User: The target is an antibiotic biosynthesis monooxygenase from Actinomycetota, and the binder is a nanobody.
Target sequence: MPTLRIEHPITDYQTWRGAFDSFAPAREKAGVQQHRILLPVDDQQYVTVDLDFATIEAAQRFRAFLETTVWSDPDRAPALAGTPRTRILTPPDSDR
Starting binder, the first baseline: EVQLVESGGGLVQAGGSLRLSCVASGIALKLYRIAWYRQPPGNERDWVATIFSKTEDYADSVKGRFTVSRDNAKNTLYLQMNSLEPEDTATYYCWDDFFRIWGQGTLVTVSS

Structure prediction before any mutation:
């Protein structure tokens, strides 16, 4: 199952979480099956998010939405405090 | 469920003005790229205007005459149409690019 991994600095978690929650309809439409939110033990002003998808194509489309619509606008991403880094990840073939 | 509902269409004389509304439910309009399209009788749908964040963009045929705006408290998108011409006669739709949904449309007829 492909995973879109996102990480970036944030101003504070509560502000970030409010914005994250406001996009729940968008995640549902995009086919996000589950998410995981984790913060570094040594940096609470940084967030990591994994979003699981059925296909790489769905992950790619949602990443494009985030890049063009969400992260480019402070009103939609009020907690963004640095450039997001992203990867689309799959289990290695040898673990099948 | 995400829905868009247009209203405000009607018959108006050339040179007149009309304001269209698009009310959304199921999403907050301010979070998405929303556009107005129109379909003249017997023709394809044509793009009219888009509002996204602080940016407004218009088709050349309506620049200076039409203004798109949004009221976040009412979750409503507006299209203010001034200096209407008979060529503006069409069914007007609002469109959400992310959800790929249309409203039902509202008819504008501009008489000469």
């Amino acid at each position: 199952m492909p995973t879109l991994r996102i990480e970036h600095p944030i101003t504070d978690y509560q502000t970030w979480r409010g914005a994250f929650d406001s996009f729940a309809p968008a995640r549902e439409k995009a086919g996000v099956q589950q998410h995981r939110i984790l913060l570094p033990v040594d940096d609470q002003q940084y967030v990591t998010v994994d979003l699981d998808f059925a296909t790489i194509e769905a992950a790619q489309r949602f990443r494009a939405f985030l890049e063009t619509t969400v992260w480019s606008d402070p009103d939609r991403a009020p907690a963004l405090a640095g450039t997001p880094r992203t990867r689309i990840l799959t289990p290695p073939d040898s673990d099948r | 469920e995400v829905q868009l509902v247009e209203s405000g269409g009607g018959l108006v004389q050339a040179g007149g003005s009309l304001r269209l509304s698009c009310v959304a439910s199921g999403i907050a309009l301010k979070l998405y790229r929303i556009a107005w399209y129109r379909q003249p009788p017997g023709n394809e749908r044509d793009w009219v205007a888009t509002i996204f964040s602080k940016t407004e963009d218009y088709a050349d045929s309506v620049k200076g005459r039409f203004t798109v705006s949004r009221d976040n408290a009412k979750n409503t998108l507006y299209l203010q149409m001034n200096s209407l011409e008979p060529e503006d006669t069409a069914t007007y739709y609002c469109w959400d690019d992310f959800f790929r949904i249309w409203g039902q449309g509202t008819l504008v007829t501009v008489s000469s």
All structures here are modelled, and whether a mutation helps or hurts binding is likewise a computed prediction that no experiment has checked.

User: The first step is S53G, in CDR2 of the binder. What does removing that side chain do?

Advisor: S53G scores below the baseline, so S53 stays. Residues are numbered straight along each chain, not by an antibody scheme. The model can't place either version on the target with confidence, so there are no reliable contacts to explain the drop. What is certain is only that glycine gives up serine's small polar hydroxyl.

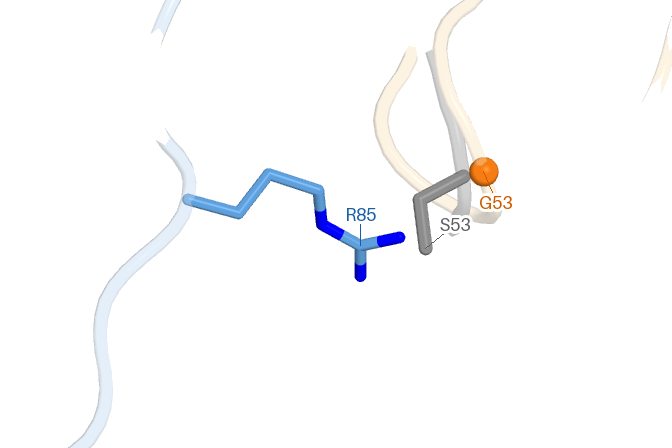
S53G on the binder, with the old side chain in gray, the new residue in orange and the target's R85 in blue. In every panel, a dashed line is a polar contact in that particular model; the discussion ignores those that don't recur across predictions.

User: Next is F99Y, in CDR3. It keeps the aromatic ring and adds a hydroxyl. How does it do?

Advisor: It ranks lower than the baseline, and F99 is kept. The docking is still unreliable on both sides of the change. One possibility is that the added polar group is unwelcome in a greasy spot, but no trustworthy contact shows that yet.

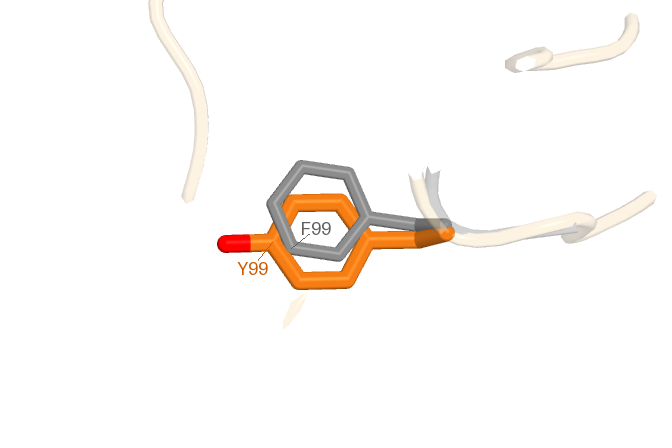
F99Y on the binder, with no target residue close enough to be drawn.

User: Then two mutations together: K30D in CDR1 and S53Q in CDR2. Does the pair help?

Advisor: No, the modelled interaction gets weaker, and neither mutation is carried forward. K30D reverses a charge, while S53Q lengthens a polar side chain. Without a dependable pose, the loss can't be assigned to either one.

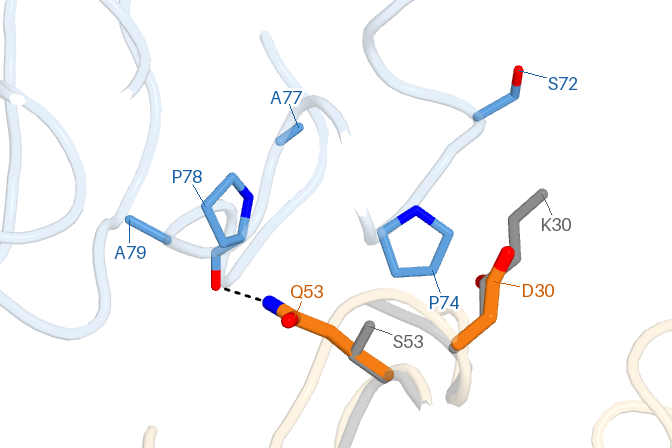
K30D and S53Q on the binder, near S72, P74, A77, P78 and A79 of the target.

User: What about Y32A in CDR1 with F99I in CDR3?

Advisor: This pair is less likely to bind than the baseline, by the model, so both aromatics remain. Both mutations remove a ring, and Y32A removes most of the side chain as well. That could cost contact area, though the uncertain placement leaves this a guess.

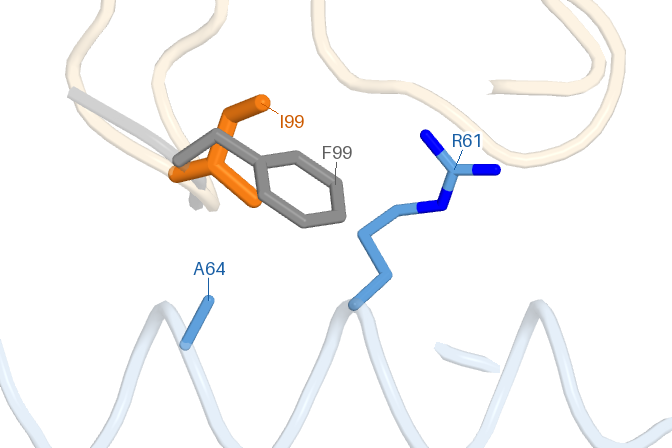
F99I on the binder, from the step that also carries Y32A, near R61 and A64 of the target.

User: Now G26I, at the start of CDR1, with F52D in CDR2?

Advisor: The pair scores below the baseline and is dropped. One mutation puts a bulky side chain where there was none, and the other swaps a large hydrophobic ring for a negative charge. The contacts are too uncertain to say which matters, so this is not a clean verdict on D52.

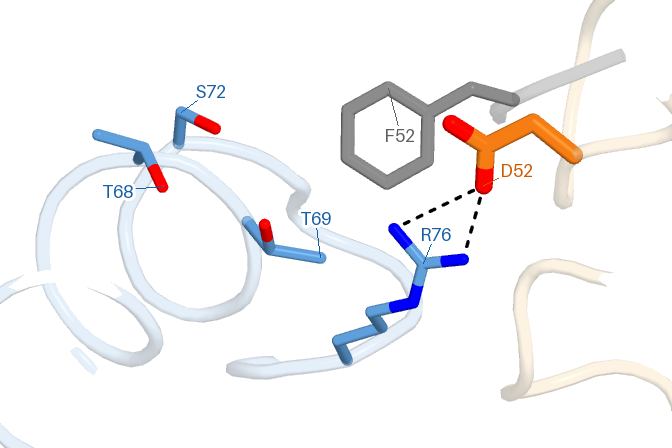
F52D on the binder, from the step that also carries G26I, near T68, T69, S72 and R76 of the target.

User: L31M in CDR1 together with F99I is next. Leucine to methionine seems mild. Is the pair tolerated?

Advisor: Not according to the prediction, which ranks it lower than the baseline. L31 and F99 both stay. L31M preserves hydrophobic character, whereas F99I loses an aromatic ring, but the two were changed together and no firm pose separates them.

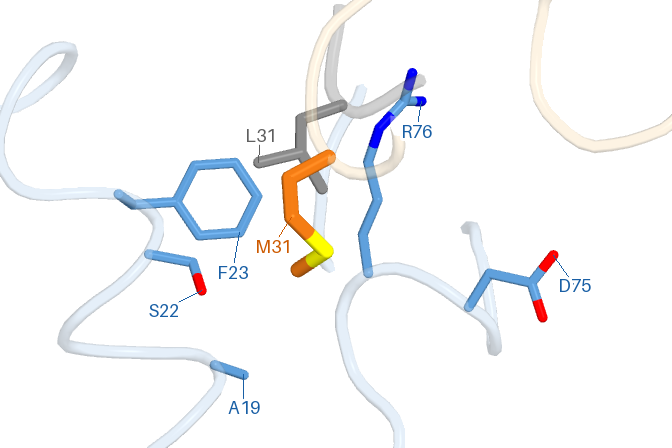
L31M on the binder, from the step that also carries F99I, near A19, S22, F23, D75 and R76 of the target.

User: Y32L, alone this time?

Advisor: The modelled interaction gets weaker, and Y32 is retained. Leucine is hydrophobic but has neither the ring nor the hydroxyl of tyrosine. Either could matter here; the unsettled pose doesn't show which.

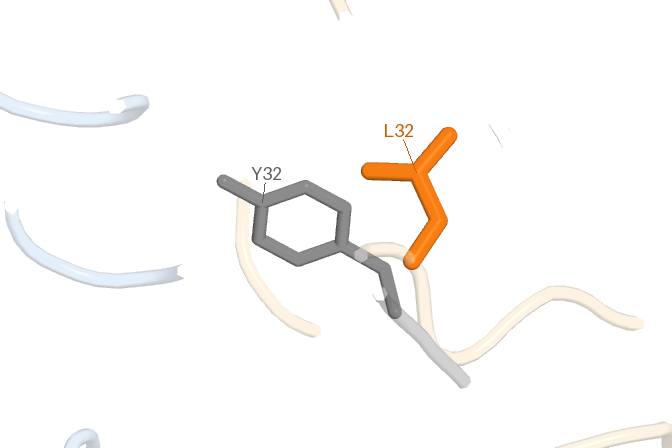
Y32L on the binder, with no target residue close enough to be drawn.

User: And G26N in CDR1 with F99K in CDR3?

Advisor: That combination is also less likely to bind, by the model, and the baseline is unchanged. F99K replaces an aromatic ring with a flexible positive charge, a drastic change of chemistry. G26N changes at the same time, though, and reliable contacts are still missing.

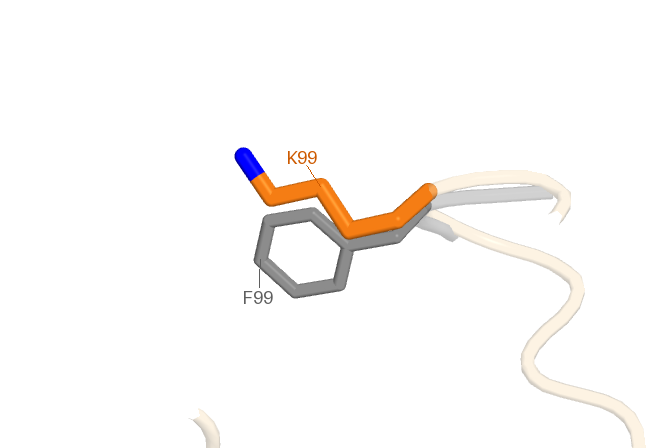
F99K on the binder, from the step that also carries G26N, with no target residue close enough to be drawn.

User: The next step is R100E, near the end of CDR3, a switch from positive to negative. What happens?

Advisor: It ranks far higher than the baseline and becomes the new one, so E100 is carried forward. The model now settles on a definite pose, in which E100 lies at the edge of the contact with the target's K29. A negative charge near that lysine should be more favorable than the original positive one, which is a plausible reason for the gain. The contact itself is slight, so it may not account for all of it.

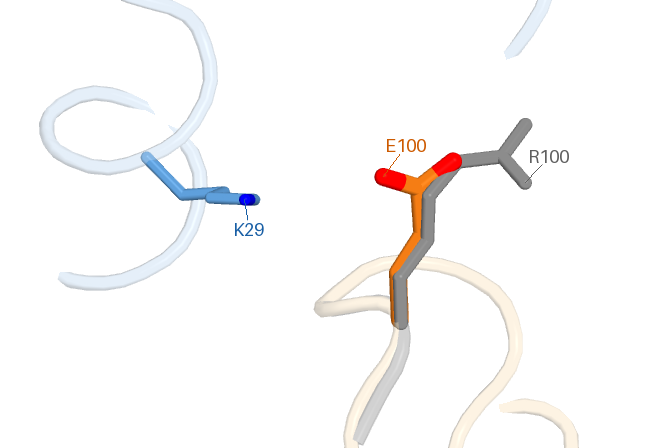
R100E on the binder, near K29 of the target.

User: With E100 in place, S53G is tried again. Does the new background change the answer?

Advisor: Yes: it now scores about level with the baseline, though with no gain S53 stays. S53 hydrogen-bonds to the target's D73, while G53 only grazes D73 and R76. Losing that bond with so little predicted effect suggests that it contributes modestly.

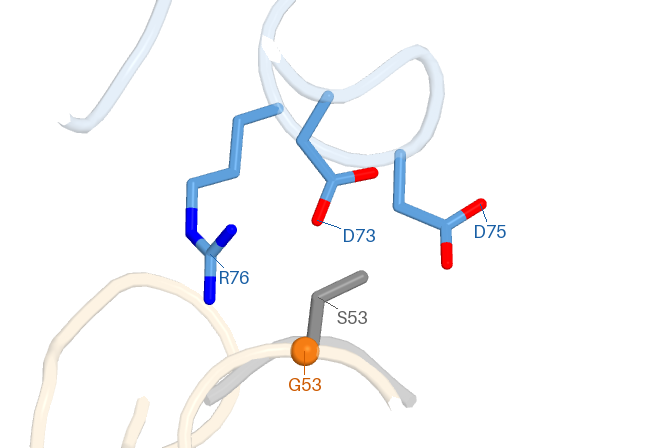
S53G on the binder, near D73, D75 and R76 of the target.

User: F98G, in CDR3?

Advisor: The modelled interaction gets much weaker, and F98 is kept. In the baseline, F98 nestles against A26, K29, F62 and F65 of the target. Glycine has no side chain to fill that largely hydrophobic patch, and the confident pose disappears. Since this mutation is made alone, the loss belongs to it.

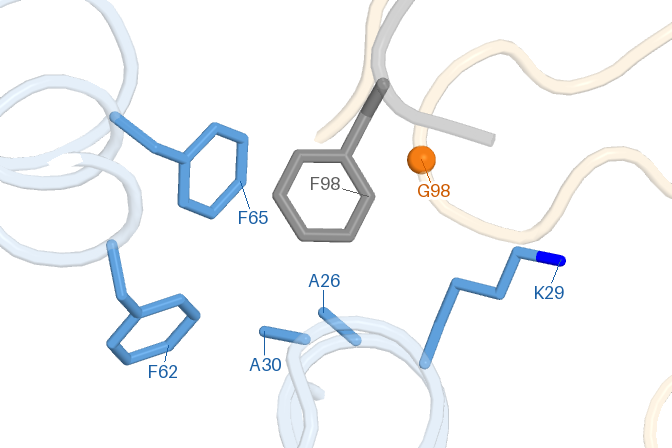
F98G on the binder, near A26, K29, A30, F62 and F65 of the target.

User: Then L31Y in CDR1 with F52H in CDR2?

Advisor: The pair scores far below the baseline and is rejected. Before the change, L31 rests on S22 and F23 of the target and its backbone hydrogen-bonds to R76, while F52 lies against T69 and R76. Afterward the model finds no dependable arrangement. Larger, more polar L31Y may fit poorly, but F52H could be equally responsible.

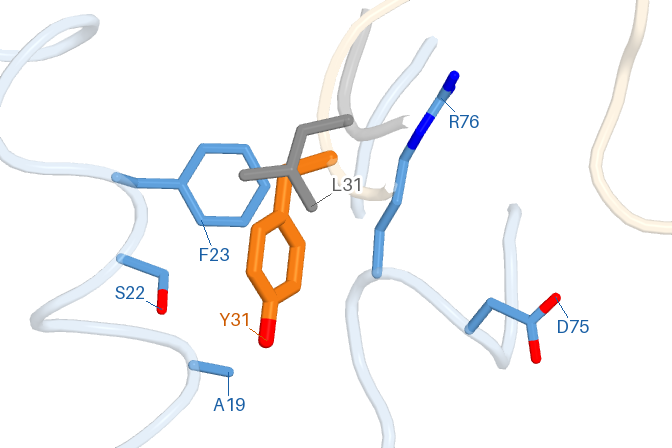
L31Y on the binder, from the step that also carries F52H, near A19, S22, F23, D75 and R76 of the target.

User: L31Q isolates that CDR1 position. Can a polar side chain work there?

Advisor: It ranks lower than the baseline, so L31 remains. Q31 still touches F23, keeps the backbone hydrogen bond to R76 and even gains one to S22; F99 also picks up a backbone hydrogen bond to K29. The extra bonds don't compensate in the prediction, perhaps because a polar side chain is a poorer partner for F23.

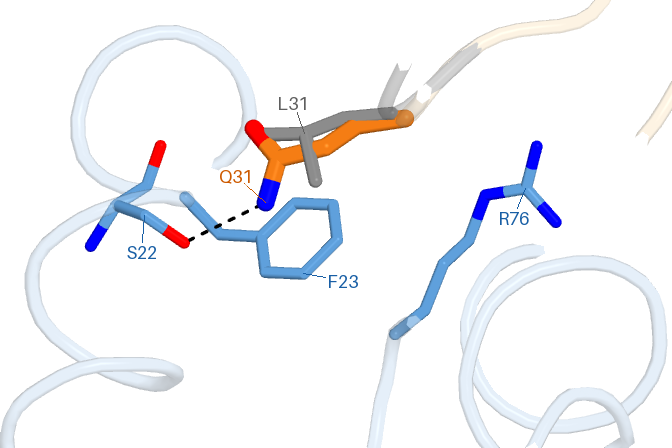
L31Q on the binder, near S22, F23 and R76 of the target.

User: What do I27V in CDR1 and S53N in CDR2 do together?

Advisor: They leave the prediction essentially where it was, and neither is adopted. I27 has only a marginal contact with the target's P25, which the smaller V27 loses. At position 53 the hydrogen bond moves from D73 to R76, and F99 gains a backbone hydrogen bond to K29. These small changes may simply offset one another.

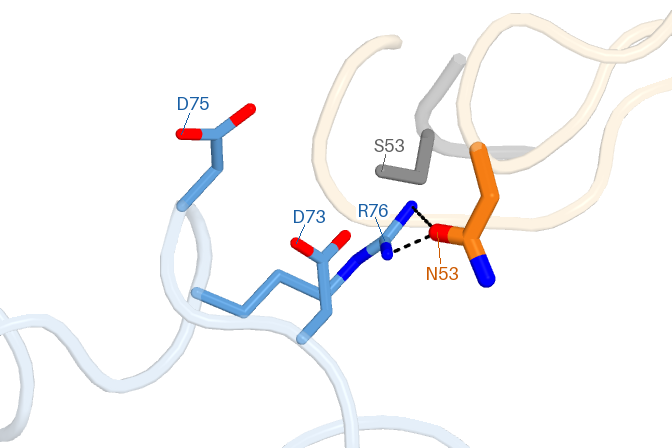
S53N on the binder, from the step that also carries I27V, near D73, D75 and R76 of the target.

User: Now K30H and R33K, both in CDR1?

Advisor: This pair is more likely to bind than the baseline, by the model, so H30 and K33 are both carried forward. The contacts don't explain why: residue 30 makes the same backbone hydrogen bond to R76 before and after, and residue 33 has no lasting contact either way. The gain belongs to the pair.

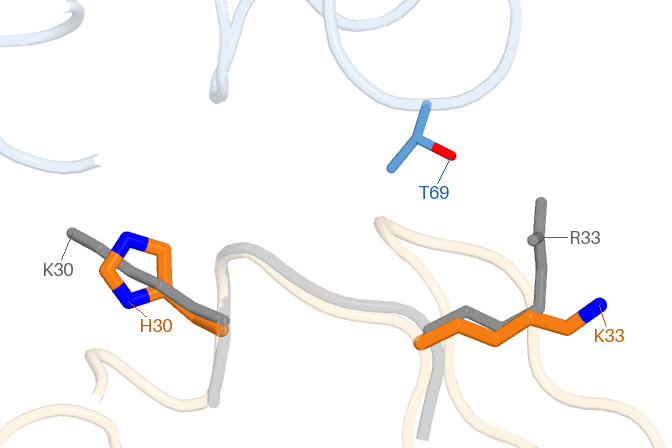
K30H and R33K on the binder, near T69 of the target.

User: F52D returns, this time with D97E in CDR3. How does it fare on the current baseline?

Advisor: It scores far above the baseline, and D52 and E97 are carried forward. F52 lay against T69 and R76; D52 forms a salt bridge with R76 instead. Pairing opposite charges is a likely source of the gain. Residue 97 doesn't steadily touch the target in either form, yet D97E can't be ruled out as a contributor. Nearby, L31 and Y32 gain contacts with R76, while S53 trades a hydrogen bond to R76 for contact with D73.

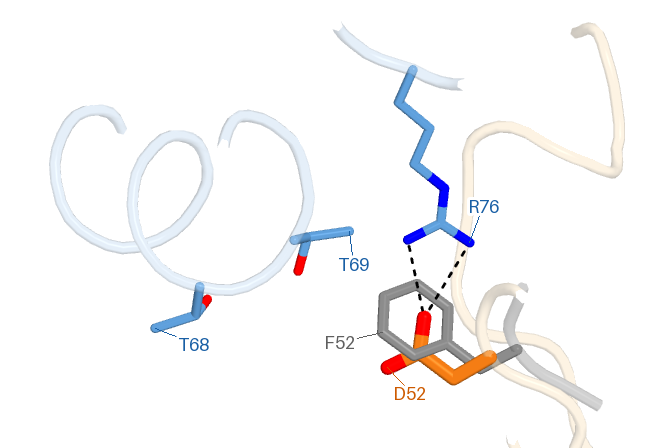
F52D on the binder, from the step that also carries D97E, near T68, T69 and R76 of the target.

User: Y32A in CDR1 with F98K in CDR3?

Advisor: The modelled interaction gets far weaker, and both aromatics stay. Y32 covers F23, A26 and F65 of the target, and F98 covers A26, K29, F62 and F65. The pair strips out hydrophobic surface and places a positive charge near K29, and the confident pose is lost. How much each mutation costs isn't resolved.

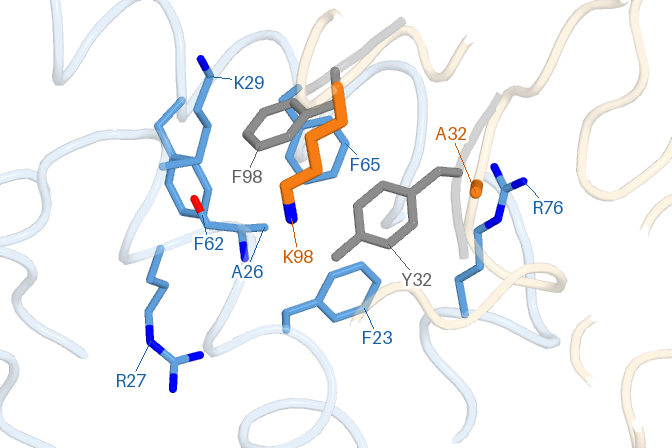
Y32A and F98K on the binder, near F23, A26, R27, K29, F62, F65 and R76 of the target.

User: F99Q gives position 99 a test of its own. Does a polar side chain serve there?

Advisor: It ranks below the baseline, and F99 is kept. F99 sits against P25, A26 and K29. Q99 still touches P25 and hydrogen-bonds to the backbone of P25 and A26, but the rest of the interface shifts: H30 loses its bond to R76, L31 its contact with S22 and Y32 its contact with F65. New contacts from Y32 and F98 don't make up for this, which suggests that the lost hydrophobic contact matters more.

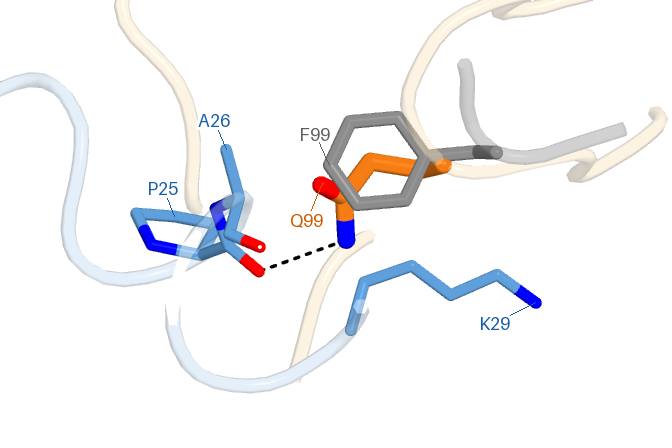
F99Q on the binder, near P25, A26 and K29 of the target.

User: And Y32H in CDR1 with E100L in CDR3?

Advisor: Together they score far below the baseline, so Y32 and E100 remain. Histidine is smaller and more polar than the tyrosine resting on F23, A26 and F65, and leucine removes the negative charge near K29. Either loss could hurt, and the model no longer gives a confident pose.

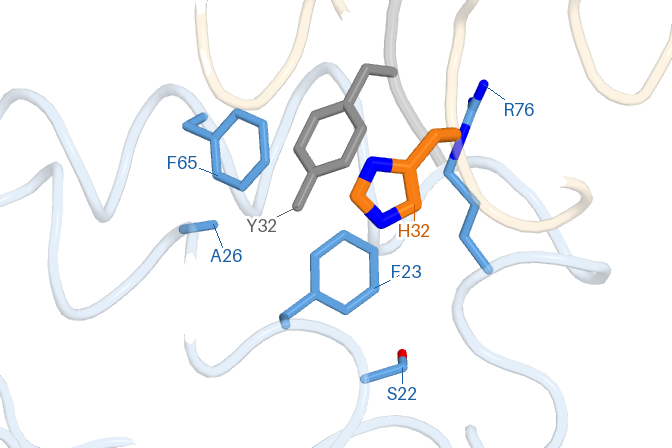
Y32H on the binder, from the step that also carries E100L, near S22, F23, A26, F65 and R76 of the target.

User: So which design comes out on top?

Advisor: The baseline after F52D + D97E remains the best. It carries K30H, R33K, F52D, D97E and R100E, and it is predicted to bind far better than the starting design.
Final binder sequence: EVQLVESGGGLVQAGGSLRLSCVASGIALHLYKIAWYRQPPGNERDWVATIDSKTEDYADSVKGRFTVSRDNAKNTLYLQMNSLEPEDTATYYCWDEFFEIWGQGTLVTVSS

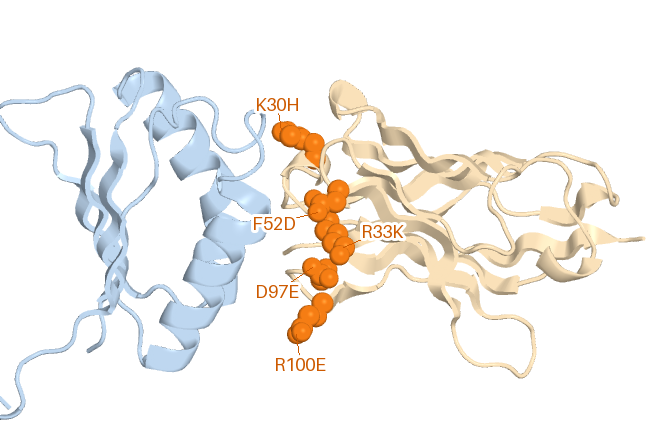
The whole modelled complex, with the target in pale blue, the binder in pale orange and the side chains that differ from the start as orange spheres.

User: What does this target want from a binder, then?

Advisor: The predictions favor a hydrophobic core ringed by well-placed charge. F98 belongs on the patch formed by A26, K29, F62 and F65, and glycine there is very costly. F99 suits P25, A26 and K29: tyrosine and glutamine each score worse alone, and isoleucine and lysine do so in pairs. From CDR1, Y32 covers F23, A26 and F65, and no replacement tried there helps, although only leucine is tested alone. L31 should stay hydrophobic beside S22 and F23, since glutamine is worse by itself.

Around that core, the target's positive residues favor negative partners. E100 near K29 is the clearest case, because R100E brings a large predicted gain alone. D52 opposite R76 looks equally fitting, but its gain came with D97E, and an earlier pairing with G26I failed when no reliable pose existed. Position 53 is more forgiving: once the pose is settled, glycine alone and asparagine alongside I27V make little difference. H30 and K33 are worth keeping as a pair, without a clear reason from their contacts.

The things to avoid are trimming the aromatics, putting polar or charged side chains in their place, and trading the hydrophobic contact at position 31 or 99 for extra hydrogen bonds.